Designing a minibinder against a DUF3788 family protein

The target is a DUF3788 family protein from a Thermoplasmata archaeon.

Target sequence: MTEQRDKFRLANPYQAEGVPPGPDSPRAKLPVPHRQVWAALQDGLRNLPRVRESVLWCGEGWRWAWQYSYGDRQLAFLIPSEVGVSAVLVVDDDLLDPLMEHEGMTPSIRNLVECSEPKGASRRCWTPVIDVDTARNFLNAARGLVEIIRSH

Starting binder sequence: SEELEWIAKMLLSSAKALMSGLVKEADPSSPESVKRQYAKMYLIFYHFMAMAAGLPDEEIAERLMEGLEEAYEEISGRFEELLEEAEESSS

Modelled complex:
């Protein structure tokens, strides 16, 4: 195991499978610059119509993540880290074309979705959220998915 | 495991897409725009390296980190060319 790998692994604040974090824990536990980004993402996702939040163990690599779903559809995950917040968009195959035509998509998010690897009947599109503009773009994409599902 | 291989493949594809997208979003007539996008690319690269390092399989994690470094170096070359062109057009 390399020295660099050890450095990055120690940045994850929620390391134990048996110790689920409270739903709001990252708002107080993350370094101050990342708390604002986390809160904006979490509040934005919680405000989407009929979207549910759950905190679940995603294995030793990602550890605890915050999942957002609309009924049986996974929409998004938020993953906390002391080096920054990461967001994952989940795009089911039947929603892909309508999402790509959605006005809220930026070139970088659109390219991310187009180049993502499929897994079963969906694809997962990872993006670090390095600033408030990235958070807004991510939330616009997630809102687009909810709008498509509701009109479907 | 097969699941970890899929996760690593997804992470690498996502990183390449995001870093390449930053090149496309840059204003090619503005050195300041190009420099800003280049700095964003480093932050994105760093975050993906951190996520790769957290994978529970050492061989998969190291392979992913090498792939991320290769992608970063390649796209950095595209930014350097873009920056040269932007500086020439502004002088």

All structures and binding outcomes here are computed predictions, not measurements.

1. Q: Is mutating Met10 to Phe, in the binder's first helix, likely to strengthen binding? A: No, it is probably neutral. Met10 lies against the target's Trp62 and Arg124. Phe keeps both and also reaches Cys125 and Trp126, while the binder's His47 picks up target Val85. The broader contact brings no predicted advantage, so the starting sequence remains the working design.

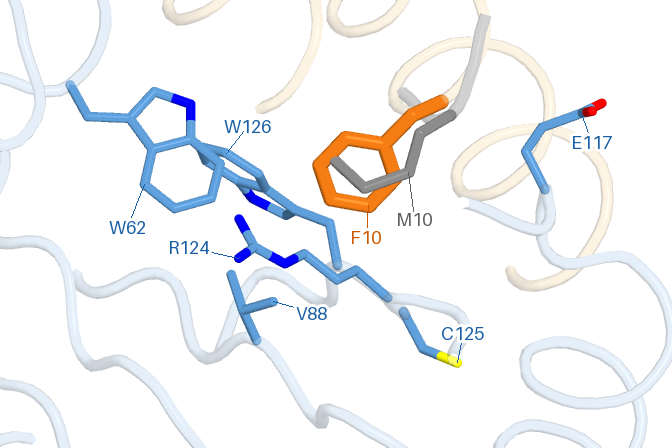
Met10 to Phe near target Trp62, Arg124, Cys125 and Trp126, with the old side chain in gray, the new one in orange and target residues in blue. These views use one predicted model apiece and draw its polar contacts as dashes; the discussion ignores those that don't recur across predictions.

2. Q: With Ser14 to Tyr, also in the first helix, is the binder predicted to retain less affinity than the working design? A: Yes, it is predicted to retain less. Ser14 sits against the target's Trp126 and hydrogen-bonds to its backbone. The Tyr variant cannot be placed reliably on the target, so its contacts are unknown. A plausible inference is that a ring is too large for this spot. Ser stays.

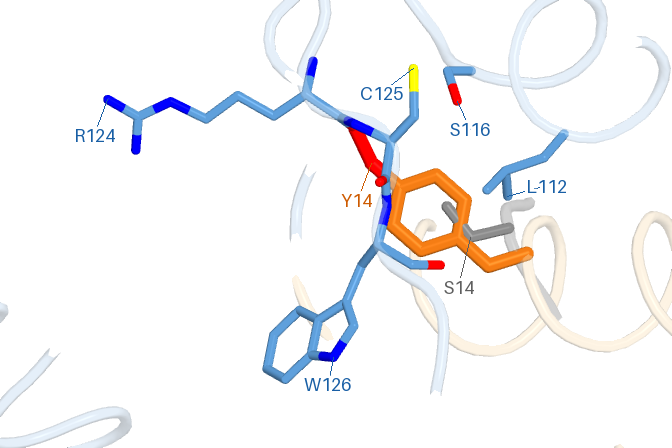
Ser14 to Tyr, with target Leu112, Cys125 and Trp126.

3. Q: True or false: Asp57 to Glu, in the loop after the binder's second helix, would favor binding in the model. A: False; predicted binding is about the same. Asp57 only grazes the target's Arg5, and so does Glu, which carries the same charge on a longer arm. Elsewhere, the binder's Leu18 gains a contact with target Ser108. The mutation is not kept.

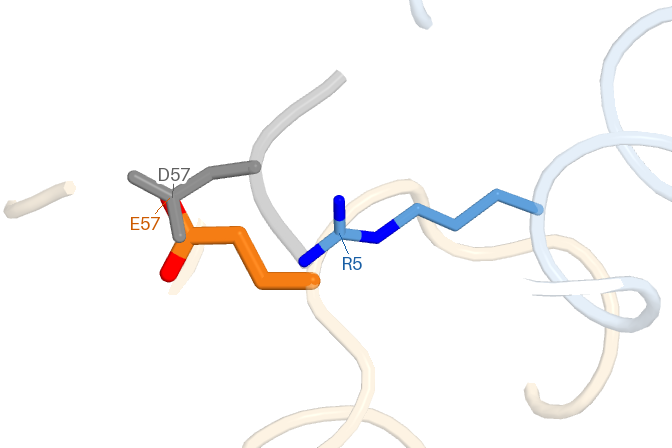
Asp57 to Glu beside target Arg5.

4. Q: After Ala61 to Trp, in the third helix, is the binder expected to attach better than before? A: No, it is expected to attach about as before. Ala61 rests on the target's Arg5, and Trp extends that contact to Met1. Chain ends are often mobile, which may be why reaching the target's first residue adds so little. Ala stays.

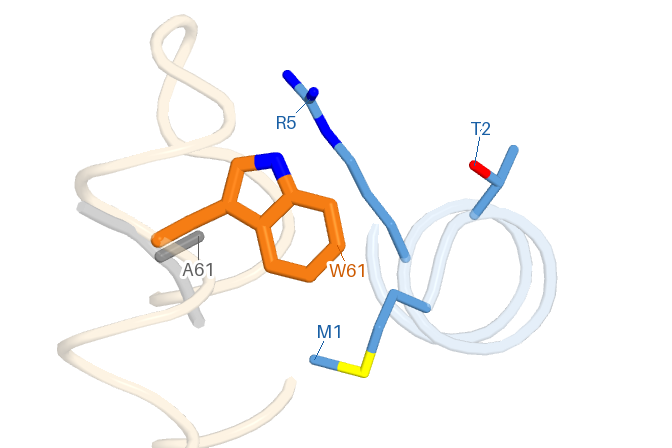
Ala61 to Trp, with target Met1, Thr2 and Arg5.

5. Q: How does Leu18 to Gln, in the binder's first helix, compare with the working design in predicted affinity? A: It matches it closely. Leu18 touches the target's Leu112 and Thr127. Gln holds both and adds hydrogen bonds to Thr127 and the Trp126 backbone. However, the binder's Ala17 loses its packing on target Asn111, and its Glu25 slips off target Pro107. These losses, or the cost of taking an amide out of water, may cancel the new bonds. Leu is retained.

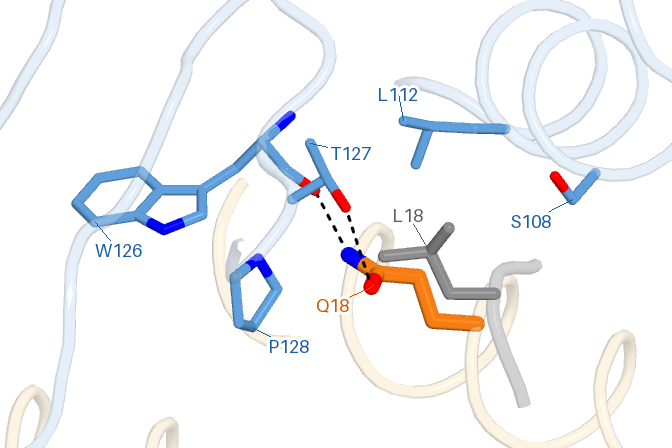
Leu18 to Gln, with target Leu112, Trp126 and Thr127.

6. Q: Is Leu43 to Phe, in the binder's second helix, likely to strengthen binding? A: No, it is probably neutral. Leu43 makes a hydrophobic contact with the target's Ile130, which Phe only brushes. The binder's Lys40 and Ile44 also cover Ile130, and that may be why a looser fit here matters little. The working design is unchanged.

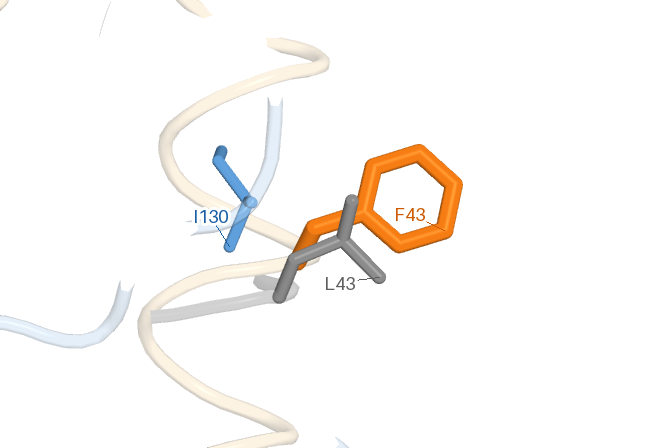
Leu43 to Phe beside target Ile130.

7. Q: Is the Ala50 to Leu variant, altered in the second helix, predicted to retain less affinity than the working design? A: No, it is predicted to retain about the same. Ala50 lies on the target's Phe8, whereas Leu leans on Val83. The binder's Tyr46 and Ala53 also leave Phe8, and its Ile7 leaves target Trp62. The larger side chain seems to rearrange the hydrophobic packing without improving it, and Ala stays.

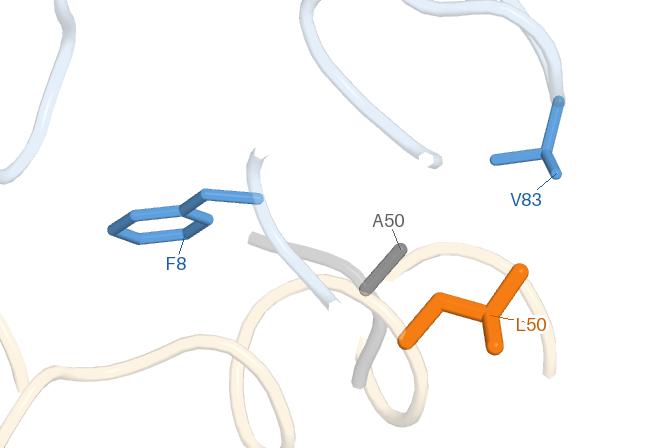
Ala50 to Leu, with target Phe8 and Val83.

8. Q: True or false: Leu55 to Trp, in the loop after the binder's second helix, would favor binding in the model. A: False; predicted binding hardly changes. Leu55 hydrogen-bonds to the target's Arg5 through its backbone, so the bond can survive a change of side chain. Trp keeps it and reaches target Trp126, while the binder's Ala17 stops packing on target Asn111. The mutation is set aside.

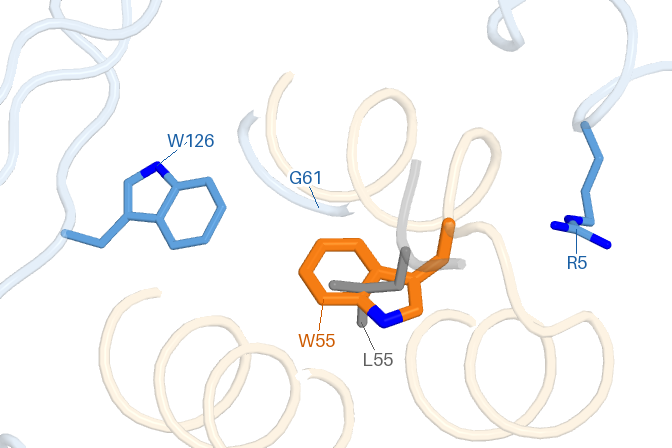
Leu55 to Trp, with target Arg5, Gly61 and Trp126.

9. Q: After Met10 to Trp, is the binder expected to attach better than before? A: No, it is expected to attach much as it did. Trp keeps the target's Arg124, hydrogen-bonds to its backbone and trades Trp62 for Trp126. The binder's Leu18 gains target Ser108, but its Ile7 leaves Trp62, its Lys9 stops packing on Glu117, and its Ser14 loses the bond to Trp126. Position 10 appears to tolerate either aromatic side chain without profiting from it. Met stays.

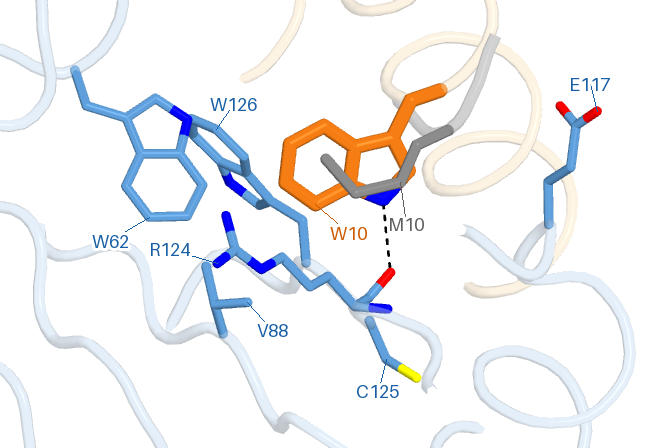
Met10 to Trp, with target Trp62, Glu117, Arg124 and Trp126.

10. Q: How does Ile7 to Phe, near the start of the binder's first helix, compare with the working design in predicted affinity? A: It outperforms it by a large margin. Ile7 touches only the target's Trp62, while Phe lies against Gly61, Trp62 and Trp126. The flat ring probably fills space between the two tryptophans, and glycine, having no side chain, would let it come close. Phe7 enters the working design.

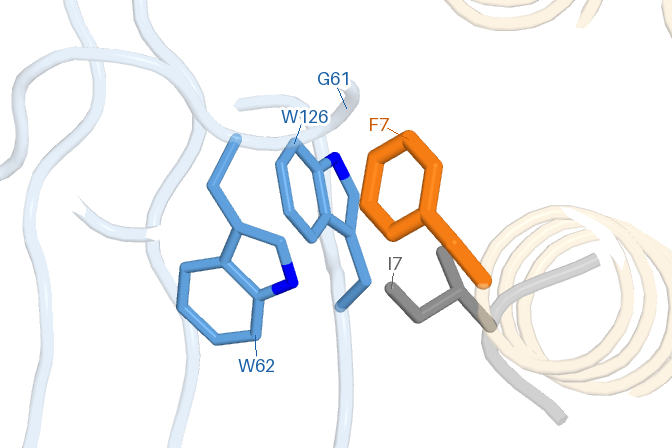
Ile7 to Phe, with target Gly61, Trp62 and Trp126.

11. Q: Is Met51 to Ile, in the binder's second helix, likely to strengthen binding? A: Yes, likely. In the working design Met51 rests on the target's Trp126, and Ile has the same partner, so the contacts alone do not explain the gain. Ile is branched and less flexible, and it may fit the ring more snugly or give up less freedom on binding. Ile51 joins Phe7 in the working design.

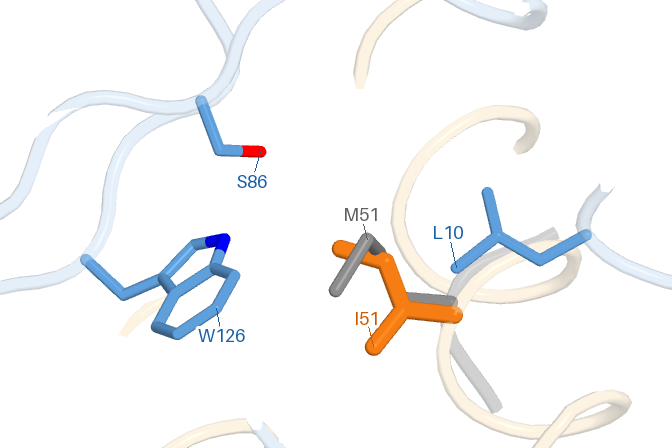
Met51 to Ile, with target Leu10, Ser86 and Trp126.

12. Q: With His47 to Phe, in the second helix, is the binder predicted to retain less affinity than the working design? A: Yes, its predicted affinity is lower. His47 nestles against the target's Val83, Gly84 and Pro128 and hydrogen-bonds to the Val83 backbone. Phe keeps the packing and adds Val85, but its ring has no nitrogen to make that bond. The binder's Leu43 also loses target Ile130. The polar link seems to be worth more than the extra hydrophobic surface, and His stays.

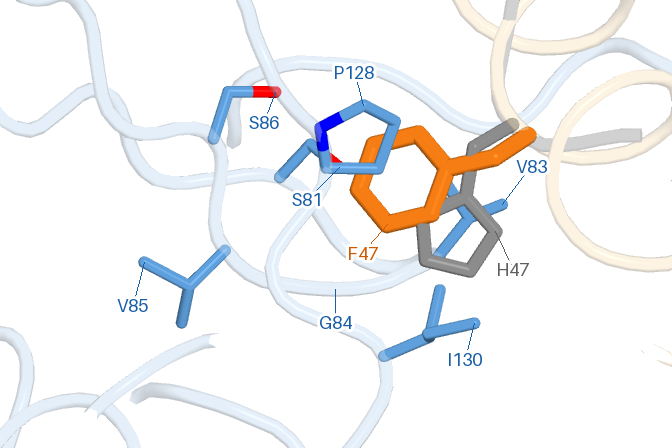
His47 to Phe, with target Val83, Gly84, Val85 and Pro128.

13. Q: True or false: relative to the working design, Ser14 to Met would favor binding in the model. A: False; it is predicted to disfavor binding strongly. Met touches the target's Leu112, Cys125 and Trp126 but gives up serine's hydrogen bond to the Trp126 backbone. The binder's Lys9 loses its packing and salt bridge with target Glu117, and its Ala17 loses a backbone hydrogen bond to target Asn111. Together with Tyr, this suggests that bulk at position 14 keeps the helix from seating. Ser is retained.

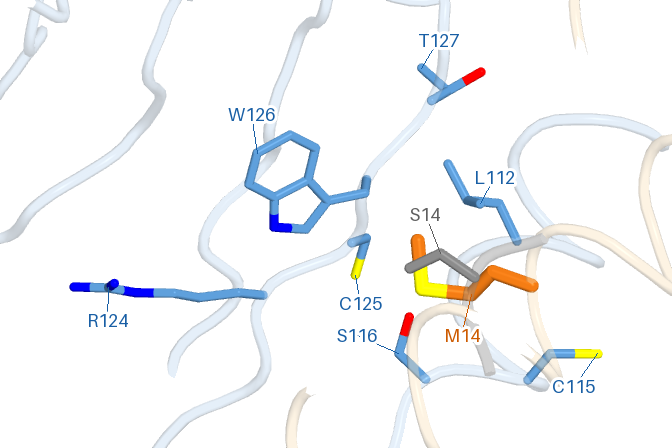
Ser14 to Met, with target Leu112, Cys125 and Trp126.

14. Q: After Phe48 to Arg, in the second helix, is the binder expected to attach better than before? A: No, it is expected to attach far less well. Phe48 covers the target's Trp126 and Pro128, a nonpolar surface well suited to an aromatic ring. The Arg variant yields no dependable bound arrangement from which to read contacts. Burying a charge in this patch is probably costly. Phe stays.

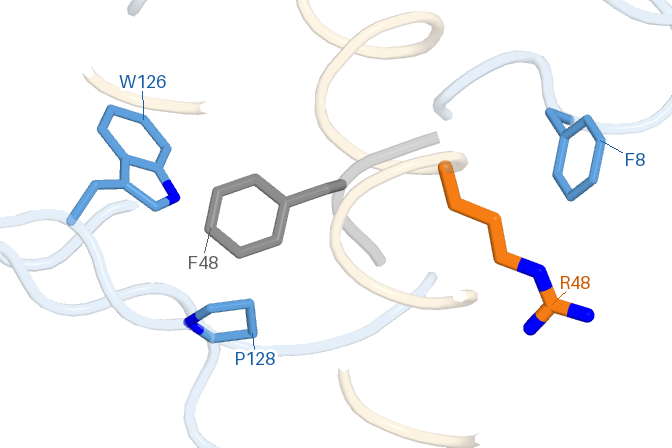
Phe48 to Arg, overlaid on the working design's pose, with target Phe8, Trp126 and Pro128.

15. Q: How does Met49 to Arg, in the binder's second helix, compare with the working design in predicted affinity? A: It falls short. Met49 touches the target's Gln4 and Phe8, whereas Arg finds no lasting partner. The binder also loses the contacts of Pro56 with target Glu60 and Ala61 with target Arg5, plus a hydrogen bond from Glu58 to target Thr2. A charged side chain may prefer water to Phe8, loosening this end of the interface. Met is retained.

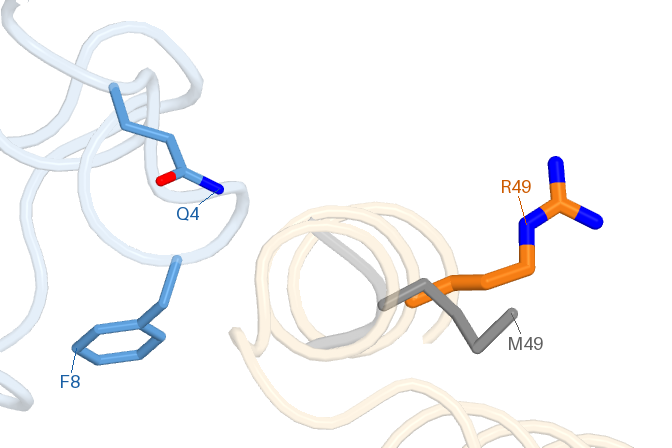
Met49 to Arg, with target Gln4 and Phe8.

16. Q: Is Ala53 to Glu, late in the binder's second helix, likely to strengthen binding? A: No, it probably weakens it. Ala53 fits against the target's Arg5 and Phe8, and its backbone hydrogen-bonds to Arg5. Glu exchanges all this for a salt bridge with target Arg9. The binder's Leu55 and Ala61 also lose Arg5, and its Glu58 loses the bond to target Thr2. A new charge pair is thus no guarantee of a predicted gain. Ala stays.

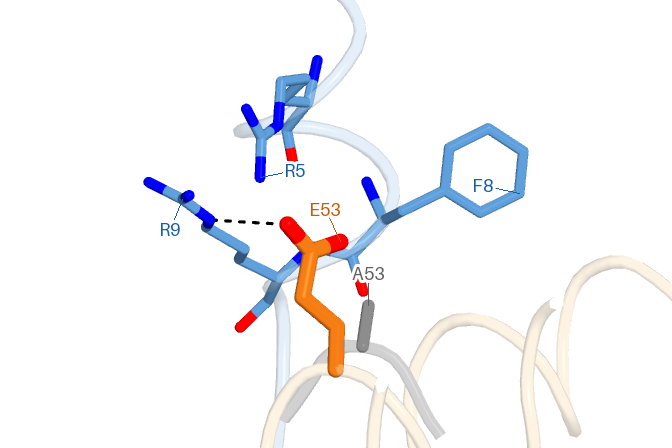
Ala53 to Glu, with target Arg5, Phe8 and Arg9.

17. Q: Is the Ala53 to Lys variant predicted to retain less affinity than the working design? A: No, it is predicted to retain about the same. Lys only skims the target's Arg5, and the binder's Leu55, Glu58 and Ala61 lose the same contacts as they do with Glu at position 53. Those losses alone therefore cannot account for the previous result, and the contacts leave it unclear why Lys is better tolerated. The working design keeps Ala.

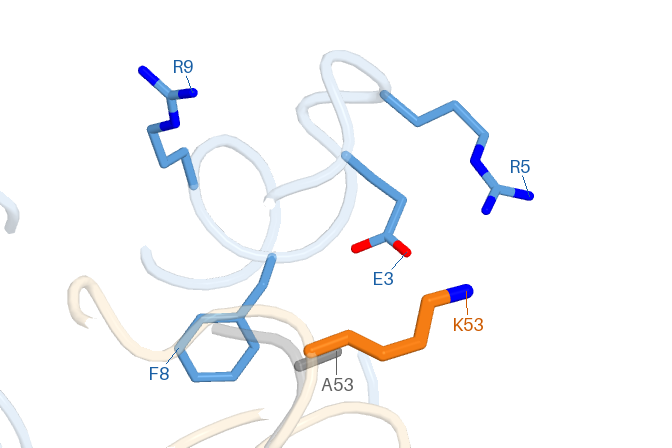
Ala53 to Lys, with target Glu3, Arg5, Phe8 and Arg9.

18. Q: True or false: Ala17 to Gly, in the binder's first helix, would favor binding in the model. A: True; predicted binding improves. Ala17 touches the target's Leu112 and makes a backbone hydrogen bond to Asn111. Gly keeps only the bond. The binder's Ser13 gains a hydrogen bond to the backbone of target Glu117, while its Lys40 loses a salt bridge with target Asp131. Glycine usually destabilizes a helix, but removing the methyl group may let this one settle closer to the target. Gly17 is carried forward.

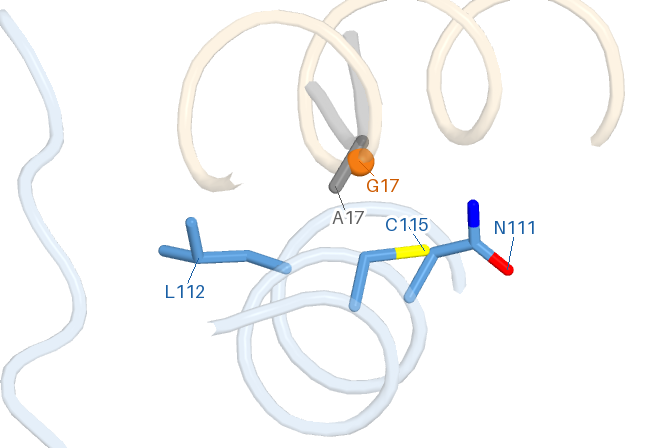
Ala17 to Gly, with target Asn111, Leu112 and Cys115.

The best design overall combines Ile7 to Phe, Met51 to Ile and Ala17 to Gly. It is predicted to bind far better than the starting design, and its interface is modelled with confidence.

Final binder sequence: SEELEWFAKMLLSSAKGLMSGLVKEADPSSPESVKRQYAKMYLIFYHFMAIAAGLPDEEIAERLMEGLEEAYEEISGRFEELLEEAEESSS

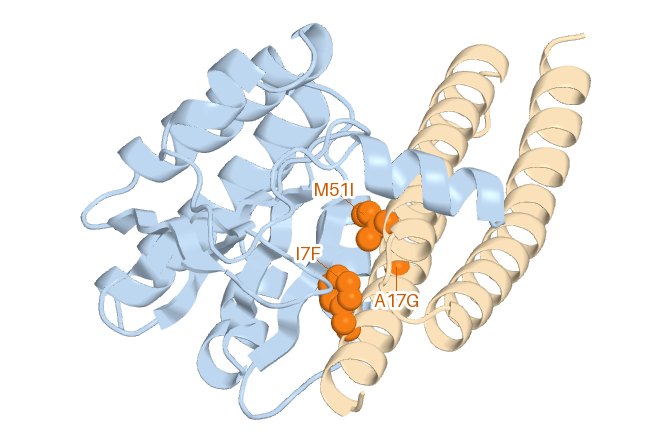
The whole final complex, with the target in pale blue, the binder in pale orange and the side chains that differ from the start as orange spheres.

What does this target want from a binder? The predictions favor a close hydrophobic fit around the target's Trp126 and its neighbors Trp62 and Pro128. On the binder, that means an aromatic ring at position 7, Phe at 48 and a branched Ile at 51, supported by Met10 and Leu11. Along the first helix they favor small residues, with Ser14 bonded to the target's Trp126 backbone and Gly17 to its Asn111. At position 47 they favor His, which can both pack and hydrogen-bond at target Val83.

Around this core, the final model has the binder's Lys9 paired with target Glu117, its Glu25 bonded to target Ser108, and the backbones of its Ala53 and Leu55 holding target Arg5.

The predictions argue against bulk at binder position 14, Phe at 47, Arg at 48 or 49, and Glu at 53. The larger side chains tried at 10, 43, 50, 55, 57 and 61 bring no predicted benefit, so added size or extra contact is not enough on its own.